Recognition of the thioredoxin active site by an antibody Fv

The surface around the active site of thioredoxin, a small disulfide-reducing protein, poses a mixed chemical problem. Prolines, alanines and a glycine offer little side chain to grip, and beside them lie a bulky tryptophan and positively charged lysines. A binder must cover nonpolar surface while compensating any polar groups it takes out of water.

Target sequence: MGVHNIATAADFKSALADNQVVVLDAFAVWCGPCKAIAPKVAQLSNDYPAAHFIKIDVDELPEVSQELGIRAMPTFIIFKGEQKIAEVVGANPAALESAIKSAVEGVEPKA

Starting Fv: VH: EVQLVESGGGLVQPGRSLRLSCTASGFTDNNYLIDWVRQAPGKGLEWVAEIGDELFNYHTEYAESVKGRFTISRDDSKSIVYLQMNSLRTEDTALYYCTREKFIYDDDDTAIVMDVWGKGTTVTVSS VL: DIQMTQSPSSVSASVGDRVTITCRASQSIGNLLNWYQQKPGKAPKLLIYKASTLESGVPSRFSGSGSGTDFTLTISSLQPEDFASYFCQQSFHGPPTFGGGTKVEME

Backbone model:
């Protein structure tokens, strides 16, 4: 539980490899909407323990951000089995929760 | 009821230091962000600095006009946020408010407001 | 930083008048614009957030509009307690920045 900060590309790849469902929060510190939604993302990480939540500062990991095609902040990407299955652009709490709920359907919480 | 009370203002000479305190009460936990906003006599509002809570890893930001001279910090055990003001200049003369940033969630978007303000503490920098 | 340009700097008005205050951002801020009221000797008080949403307890004579770069605060029928200074503030891009303020004073 909790939203794990990813500081290196290697840690990003490990997060995808180690977890069936990953919710990525791509943010920037200058981004007001990113700041505003962060407490909700933390709440969702507790509500949906079958998903592993990570965050990437796009200014600290530009190579990962570019690879993922991040063009607006925040952008949320959901991975299942290391494959992108959903994307939510902008600070939209309802859309984010809906995408997470769908992605974790039938997935057992990690121990 | 949530309240913020500033203290530590006073009259100081240019080049000297002063530390302001913002005491928080009525909050149920330490999950609040605090900003310092100042208002020079007869002037508008100027944002000065911000400190986040544990969720934001206590991240700090400063206005360019004070960067390198002012330091914001917090002691959650005492519910106090500090503004250490070094190398004070006459243009730092102002009424200093601390204020809480609050996040508001609607169905499909968010907002950030400053919804709780203290009464302010006056800093006068004069020779 | 996003500059907020507020006009007019002051307005003289009578009770019952319609007062309009404008705020312009140096770049698009979507709808993330707040309005604050400050009475003499008092701390600012939140009136409107997200450009047009009234804070709880704010009278309906206050309204806000706009998005992007141009925003308006309107007081439809000025009351005696509305003589005050008004500030816009953006929350889209750090750091938060305020307009220069508009003083609404009795004619």
């Amino acid at each position: 539980m909790g939203v794990h900060n990813i500081a290196t590309a290697a840690d990003f790849k490990s997060a995808l490899a180690d977890n069936q469902v990953v919710v990525l929060d791509a943010f920037a510190v200058w981004c007001g909407p990113c700041k505003a939604i962060a407490p909700k993302v933390a709440q969702l990480s507790n509500d949906y323990p079958a998903a592993h939540f990570i965050k990437i500062d796009v200014d600290e990991l530009p190579e990962v951000s570019q690879e993922l095609g991040i063009r607006a902040m925040p952008t949320f990407i959901i991975f299942k089995g290391e494959q992108k299955i959903a994307e939510v652009v902008g600070a939209n709490p309802a859309a984010l929760e809906s995408a997470i709920k769908s992605a974790v359907e039938g997935v057992e919480p990690k121990a | 009821e949530v309240q913020l009370v500033e203290s530590g203002g006073g009259l100081v000479q240019p080049g000297r230091s002063l530390r302001l305190s913002c005491t928080a009460s009525g909050f149920t936990d330490n999950n609040y962000l605090i900003d310092w906003v100042r208002q020079a006599p007869g002037k508008g509002l100027e944002w000065v600095a911000e400190i986040g809570d544990e969720l934001f890893n206590y991240h700090t930001e400063y206005a360019e006009s004070v960067k390198g001279r002012f330091t914001i910090s917090r002691d959650d055990s005492k519910s106090i946020v500090y503004l250490q003001m070094n190398s004070l200049r006459t243009e730092d003369t102002a009424l200093y408010y601390c204020t809480r940033e609050k996040f508001i969630y609607d169905d499909d978007d968010t907002a950030i407001v400053m919804d709780v303000w203290g009464k302010g503490t006056t800093v006068t920098v004069s020779s | 930083d996003i500059q907020m340009t507020q006009s007019p700097s002051s307005v003289s008005a009578s009770v019952g008048d319609r007062v309009t205050i404008t705020c312009r951002a140096s770049q698009s801020i979507g709808n993330l614009l707040n309005w604050y009221q400050q009475k003499p000797g008092k701390a600012p008080k939140l009136l409107i957030y997200k450009a047009s949403t009234l804070e709880s307890g704010v009278p309906s004579r206050f309204s806000g509009s706009g998005s992007g770069t141009d925003f308006t605060l309107t007081i439809s029928s000025l009351q005696p307690e509305d003589f005050a200074s008004y500030f816009c503030q953006q929350s889209f891009h750090g750091p938060p920045t305020f307009g220069g303020g508009t003083k609404v004073e009795m004619e």

Binder residues carry H: or L: for the heavy or light chain, and target residues have no prefix. Numbering is sequential along each chain. All structures and effects described here are computed predictions, untested by experiment.

In the starting model, H:E50 and H:E101 form salt bridges with K35, while CDR-H2 and CDR-H3 cover the helix that bears it. CDR-L3 makes backbone hydrogen bonds with W30 and G32. Each round modifies the incumbent, the best design so far, and is judged against it.

1. The first round makes H:L33Q/H:L55V. H:L33 in CDR-H1 only grazes K35, and H:L55 in CDR-H2 rests against A38 and P39. The pair is expected to reduce affinity and is dropped. Glutamine remains marginal to K35, valine exchanges P39 for A42, and H:T110 loses P93. Poorer coverage of the prolines may be the cost.

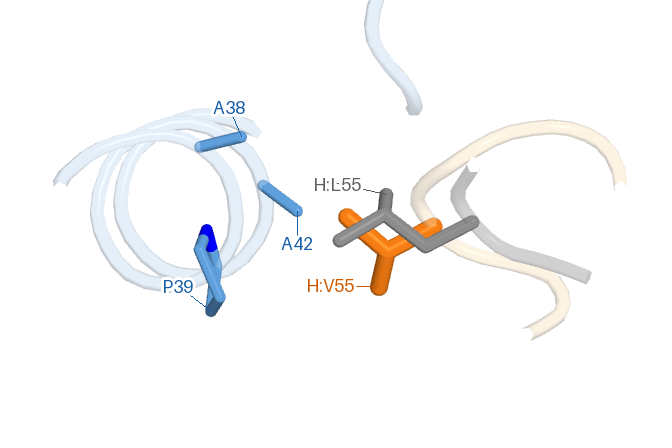
H:L55V beside A38, P39 and A42, with the old side chain gray, the new one orange and target residues blue. Here and below, any dashes link polar atoms that lie close in one sampled model; the text counts only contacts that most of the models share.

2. L:F92W/L:G94L alters CDR-L3, where L:F92 lies against P33 and bonds to the backbone of G32, and L:G94 bonds to that of W30. The variant outperforms the starting design in silico and becomes the incumbent. Tryptophan preserves the phenylalanine's contacts, and leucine keeps the backbone bond while adding packing against W30, although H:I112 loses K35. Either larger side chain could help by burying more nonpolar surface.

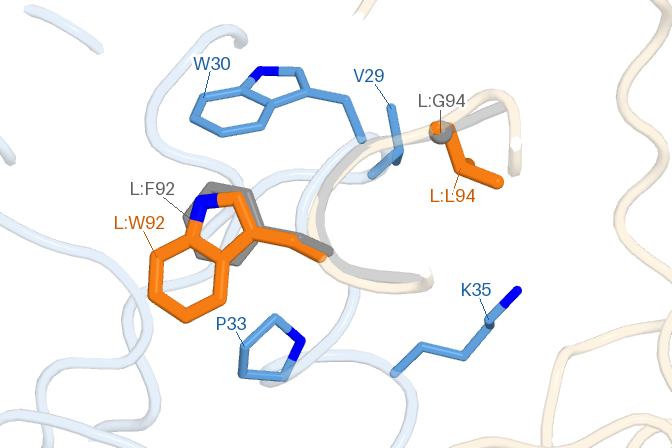
L:F92W/L:G94L with V29, W30, P33 and K35.

3. Next comes H:F56H/H:T110V. In the incumbent, H:F56 of CDR-H2 touches K35, A38 and P39, and H:T110 of CDR-H3 touches P93. The changes are predicted to stabilize the complex, and both are carried forward. Histidine gives up A38 but hydrogen-bonds to the K35 backbone, while valine meets P33, A36 and A91 as well as P93. Elsewhere, H:L33 settles against K35, H:L55 against A38, and H:D107 gains a backbone bond with A94. Replacing threonine's hydroxyl with a methyl plausibly suits its nonpolar surroundings, though this round cannot apportion the credit.

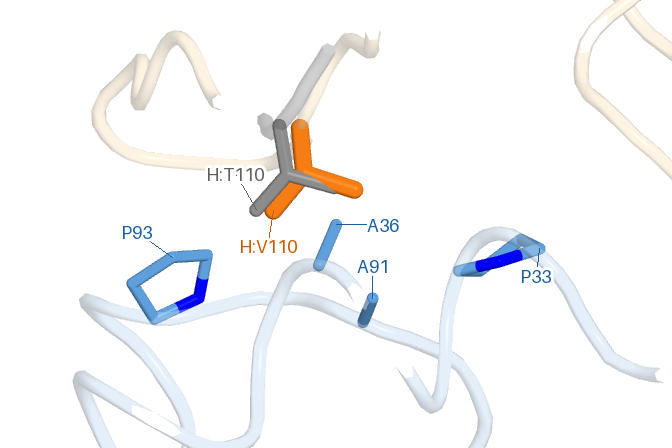
H:T110V with P33, A36, A91 and P93.

4. H:D106V/H:I112Y falls within CDR-H3, where H:D106 skims P93 and H:I112 sits against G32 and A36. The result is a large predicted loss, and the incumbent stays. The variant cannot be placed reliably on the target, so its contacts are unknown. One possibility is that tyrosine finds no room so close to the helix.

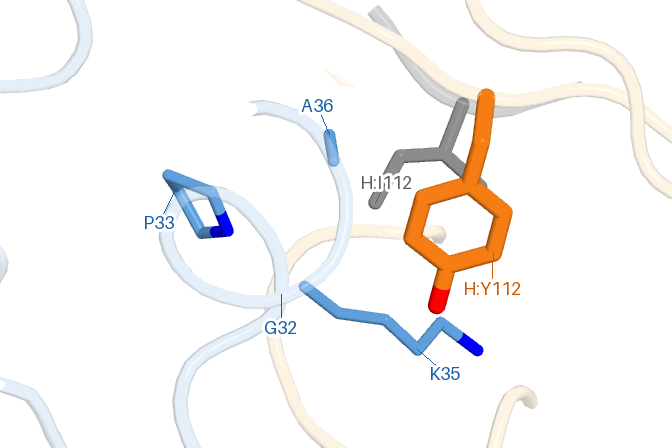
H:I112Y with G32, P33, K35 and A36.

5. In H:N57D/L:H93S, the original CDR-H2 asparagine scarcely reaches K55, and the CDR-L3 histidine leans on W30. Predicted affinity is essentially unchanged, and neither change is kept. Aspartate forms a salt bridge with K55, and serine hydrogen-bonds to the W30 backbone. These new bonds may merely repay the cost of desolvation and the lost histidine packing.

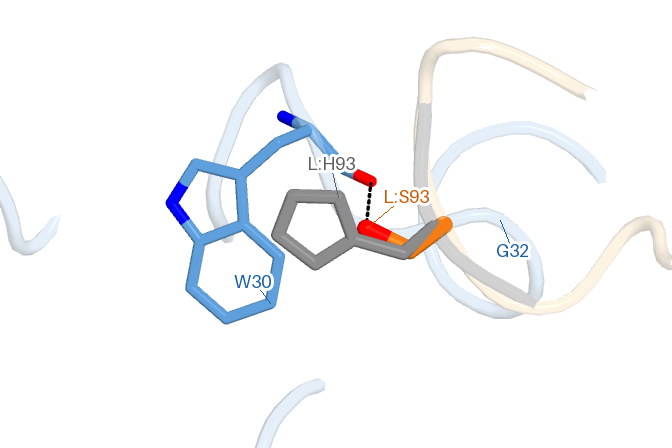
L:H93S with W30 and G32.

6. H:D106E/H:D109S replaces CDR-H3 aspartates that both brush P93, with H:D109 also near A91. The variant is level with the incumbent in silico and does not replace it. The new residues remain just as peripheral, which probably explains the indifference to their length and charge.

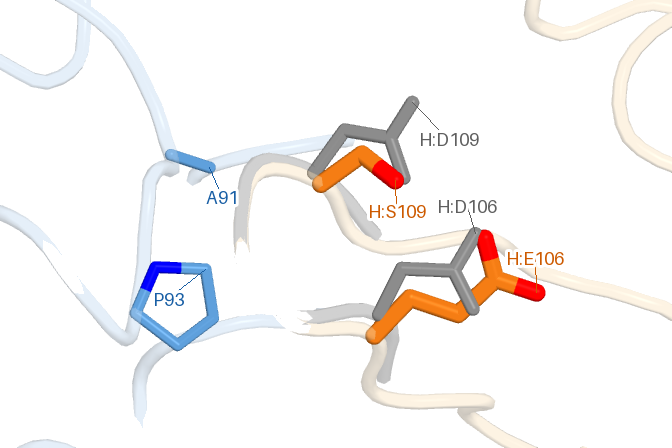
H:D106E/H:D109S with A91 and P93.

7. H:L33E/L:L94F exchanges the leucines that lie against K35 and W30, respectively. The combination is predicted to destabilize the complex and is set aside. Glutamate gains a salt bridge with K35, and phenylalanine retains both the packing and the backbone bond with W30. However, H:L55 loses A38 and P39, and H:H56 loses its hydrogen bond. Another acid may add too little to an already paired lysine to offset the disturbance of CDR-H2.

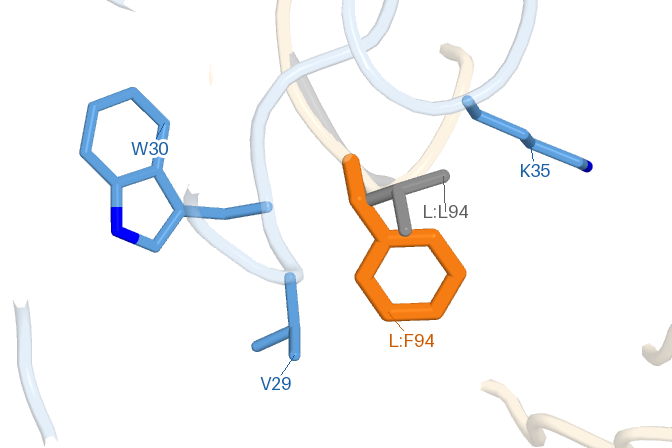
L:L94F with V29, W30 and K35.

8. H:V110L/L:L94V lengthens the side chain spanning P33, A36, A91 and P93 and shortens the one against W30. This design underperforms in silico, so the incumbent stands. L:V94 keeps the W30 interactions, but H:L110 touches only A36. The bond from H:D107 to A94 and the contact of H:L55 with A38 disappear, although CDR-H2 gains hydrogen bonds with K55. Leucine seems to fit poorly where valine nestles, but the light-chain change may also contribute.

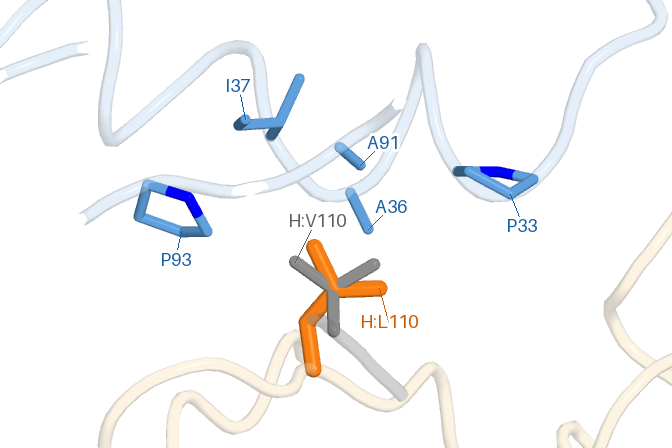
H:V110L with P33, A36, I37, A91 and P93.

9. The changes are H:L55I/H:D108Y, at a leucine covering A38 and P39 and a CDR-H3 aspartate at the fringe of A91, N92 and P93. No appreciable shift in affinity is expected, and the incumbent remains. Isoleucine reproduces the leucine's contacts, while tyrosine stays at the fringe, where its ring apparently finds little to bury.

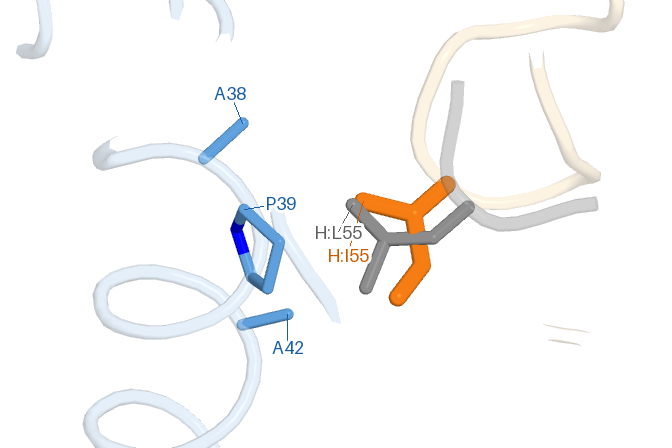
H:L55I with A38, P39 and A42.

10. L:W92Y/L:L94P returns to the residues that bond to the backbones of G32 and W30 and rest against P33 and W30. It is expected to reduce affinity sharply and is discarded. Tyrosine keeps the tryptophan's contacts. Proline touches W30, C31 and G32 but loses the backbone bond. Its lack of an amide hydrogen and its rigid ring are likely causes, although the smaller aromatic at L:92 may share the blame.

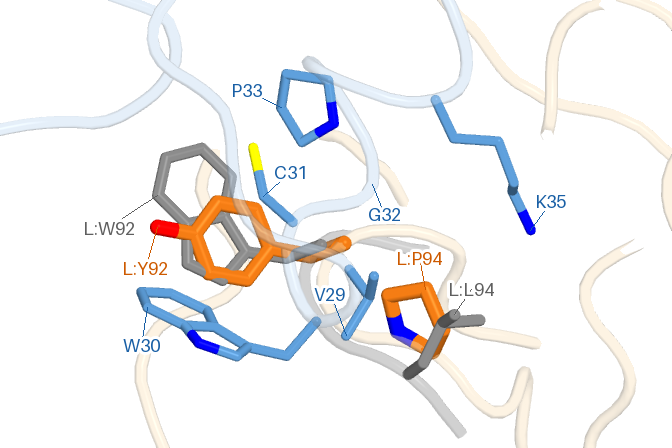
L:W92Y/L:L94P with V29, W30, C31, G32, P33 and K35.

11. H:E101D/L:H93V shortens a CDR-H3 acid paired with K35 and replaces the histidine against W30. Neither a gain nor a loss is predicted, and the pair is not adopted. Aspartate maintains the salt bridge, valine maintains contact with W30, and A38 passes from H:L55 to H:H56. Both positions appear to accept some variation in shape.

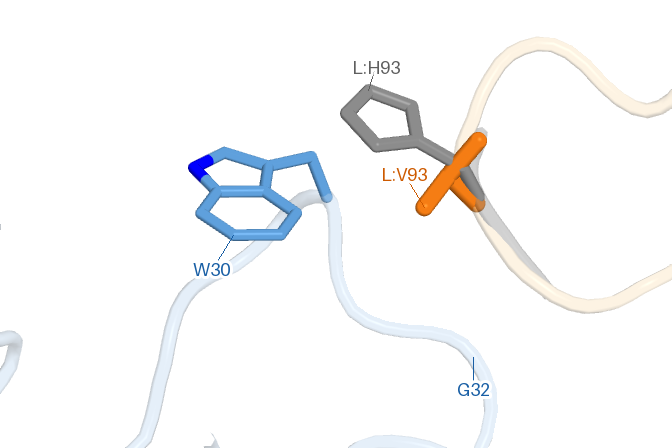
L:H93V with W30 and G32.

12. H:H56F/L:L94G restores two starting residues, removing the histidine that engages K35 and P39 and the leucine against W30. The variant performs about as well in silico, leaving the incumbent in place. Phenylalanine touches K35, A38 and P39 without the hydrogen bond, and glycine retains only the backbone bond with W30. H:L33 also loses K35, and H:L55 loses A38. The result suggests that the remaining changes, L:F92W and H:T110V, together supply most of the earlier predicted gains, unless the reversions offset each other.

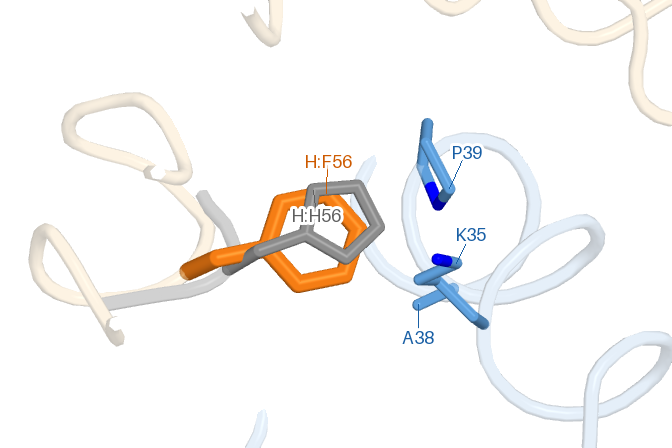
H:H56F with K35, A38 and P39.

13. H:D109Y/L:L94M involves an aspartate on the margin of A91 and P93 and, again, the leucine against W30. A predicted loss follows, and the changes are dropped. Tyrosine remains marginal, methionine preserves the W30 interactions, and A38 passes from H:L55 to H:H56, as it does harmlessly in round 11. The contacts do not explain this result.

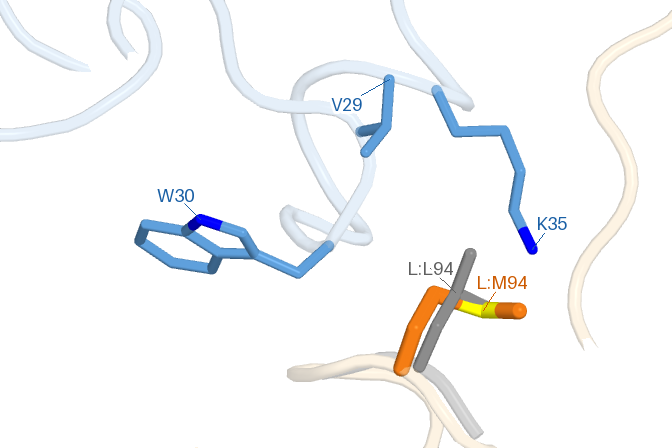
L:L94M with V29, W30 and K35.

14. H:L33I/H:D107S replaces the leucine touching K35 and the CDR-H3 aspartate bonded to A94. The modelled stability of the complex hardly moves, and the incumbent is retained. Both interactions survive, though H:L55 loses A38. Isoleucine conserves the nonpolar character, and the bond to A94 joins main-chain atoms, so it presumably has no need of the carboxylate.

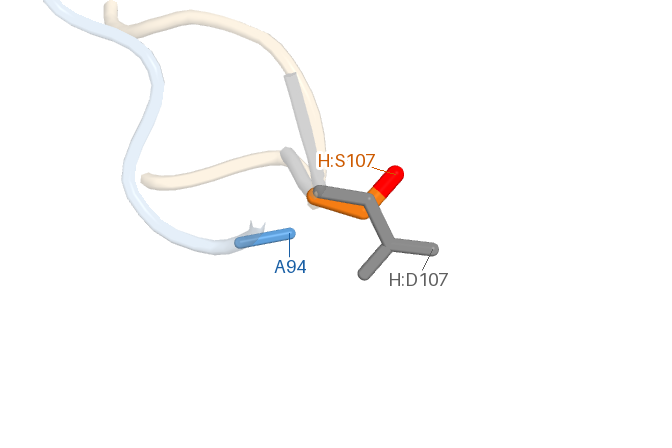
H:D107S with A94.

The best design overall is the incumbent from round 3, carrying H:F56H/H:T110V/L:F92W/L:G94L. It far outperforms the starting Fv in silico, and its interface is predicted with confidence.

Final Fv: VH: EVQLVESGGGLVQPGRSLRLSCTASGFTDNNYLIDWVRQAPGKGLEWVAEIGDELHNYHTEYAESVKGRFTISRDDSKSIVYLQMNSLRTEDTALYYCTREKFIYDDDDVAIVMDVWGKGTTVTVSS VL: DIQMTQSPSSVSASVGDRVTITCRASQSIGNLLNWYQQKPGKAPKLLIYKASTLESGVPSRFSGSGSGTDFTLTISSLQPEDFASYFCQQSWHLPPTFGGGTKVEME

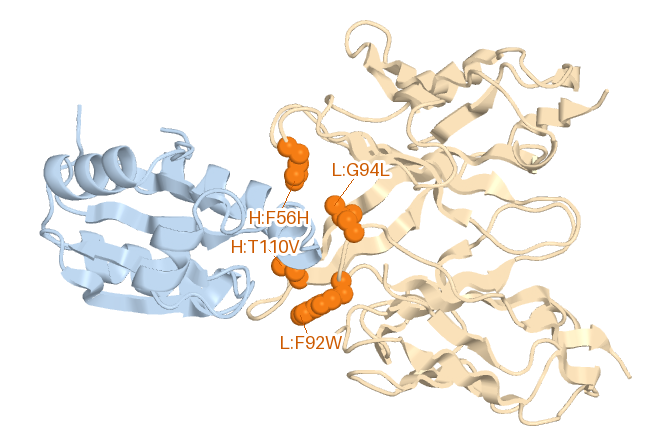
The final complex, with the target pale blue, the binder pale orange and side chains that differ from the start as orange spheres.

The predictions favor a binder that fits the small nonpolar residues closely and pairs with exposed backbone. At H:110 they favor compact, nonpolar valine among P33, A36, A91 and P93. In CDR-L3 they favor tryptophan at L:92 against P33, with the backbone bonds to G32 and W30 intact and leucine or glycine at L:94. The better models also keep acids at H:50 and H:101 for K35, leucine or isoleucine at H:33 and H:55, histidine or phenylalanine at H:56, and isoleucine at H:112. H:F103, H:Y105 and L:L32 cover the helix too, but like H:E50 they are never varied.

Because all changes come in pairs, the cautions are inferences. The strongest are against proline at L:94 and a bulky aromatic at H:112. Milder ones apply to leucine at H:110, glutamine or glutamate at H:33, valine at H:55, and phenylalanine, valine or methionine at L:94. Extra salt bridges and substitutions along H:106 to H:109 bring no predicted gain in the combinations tried.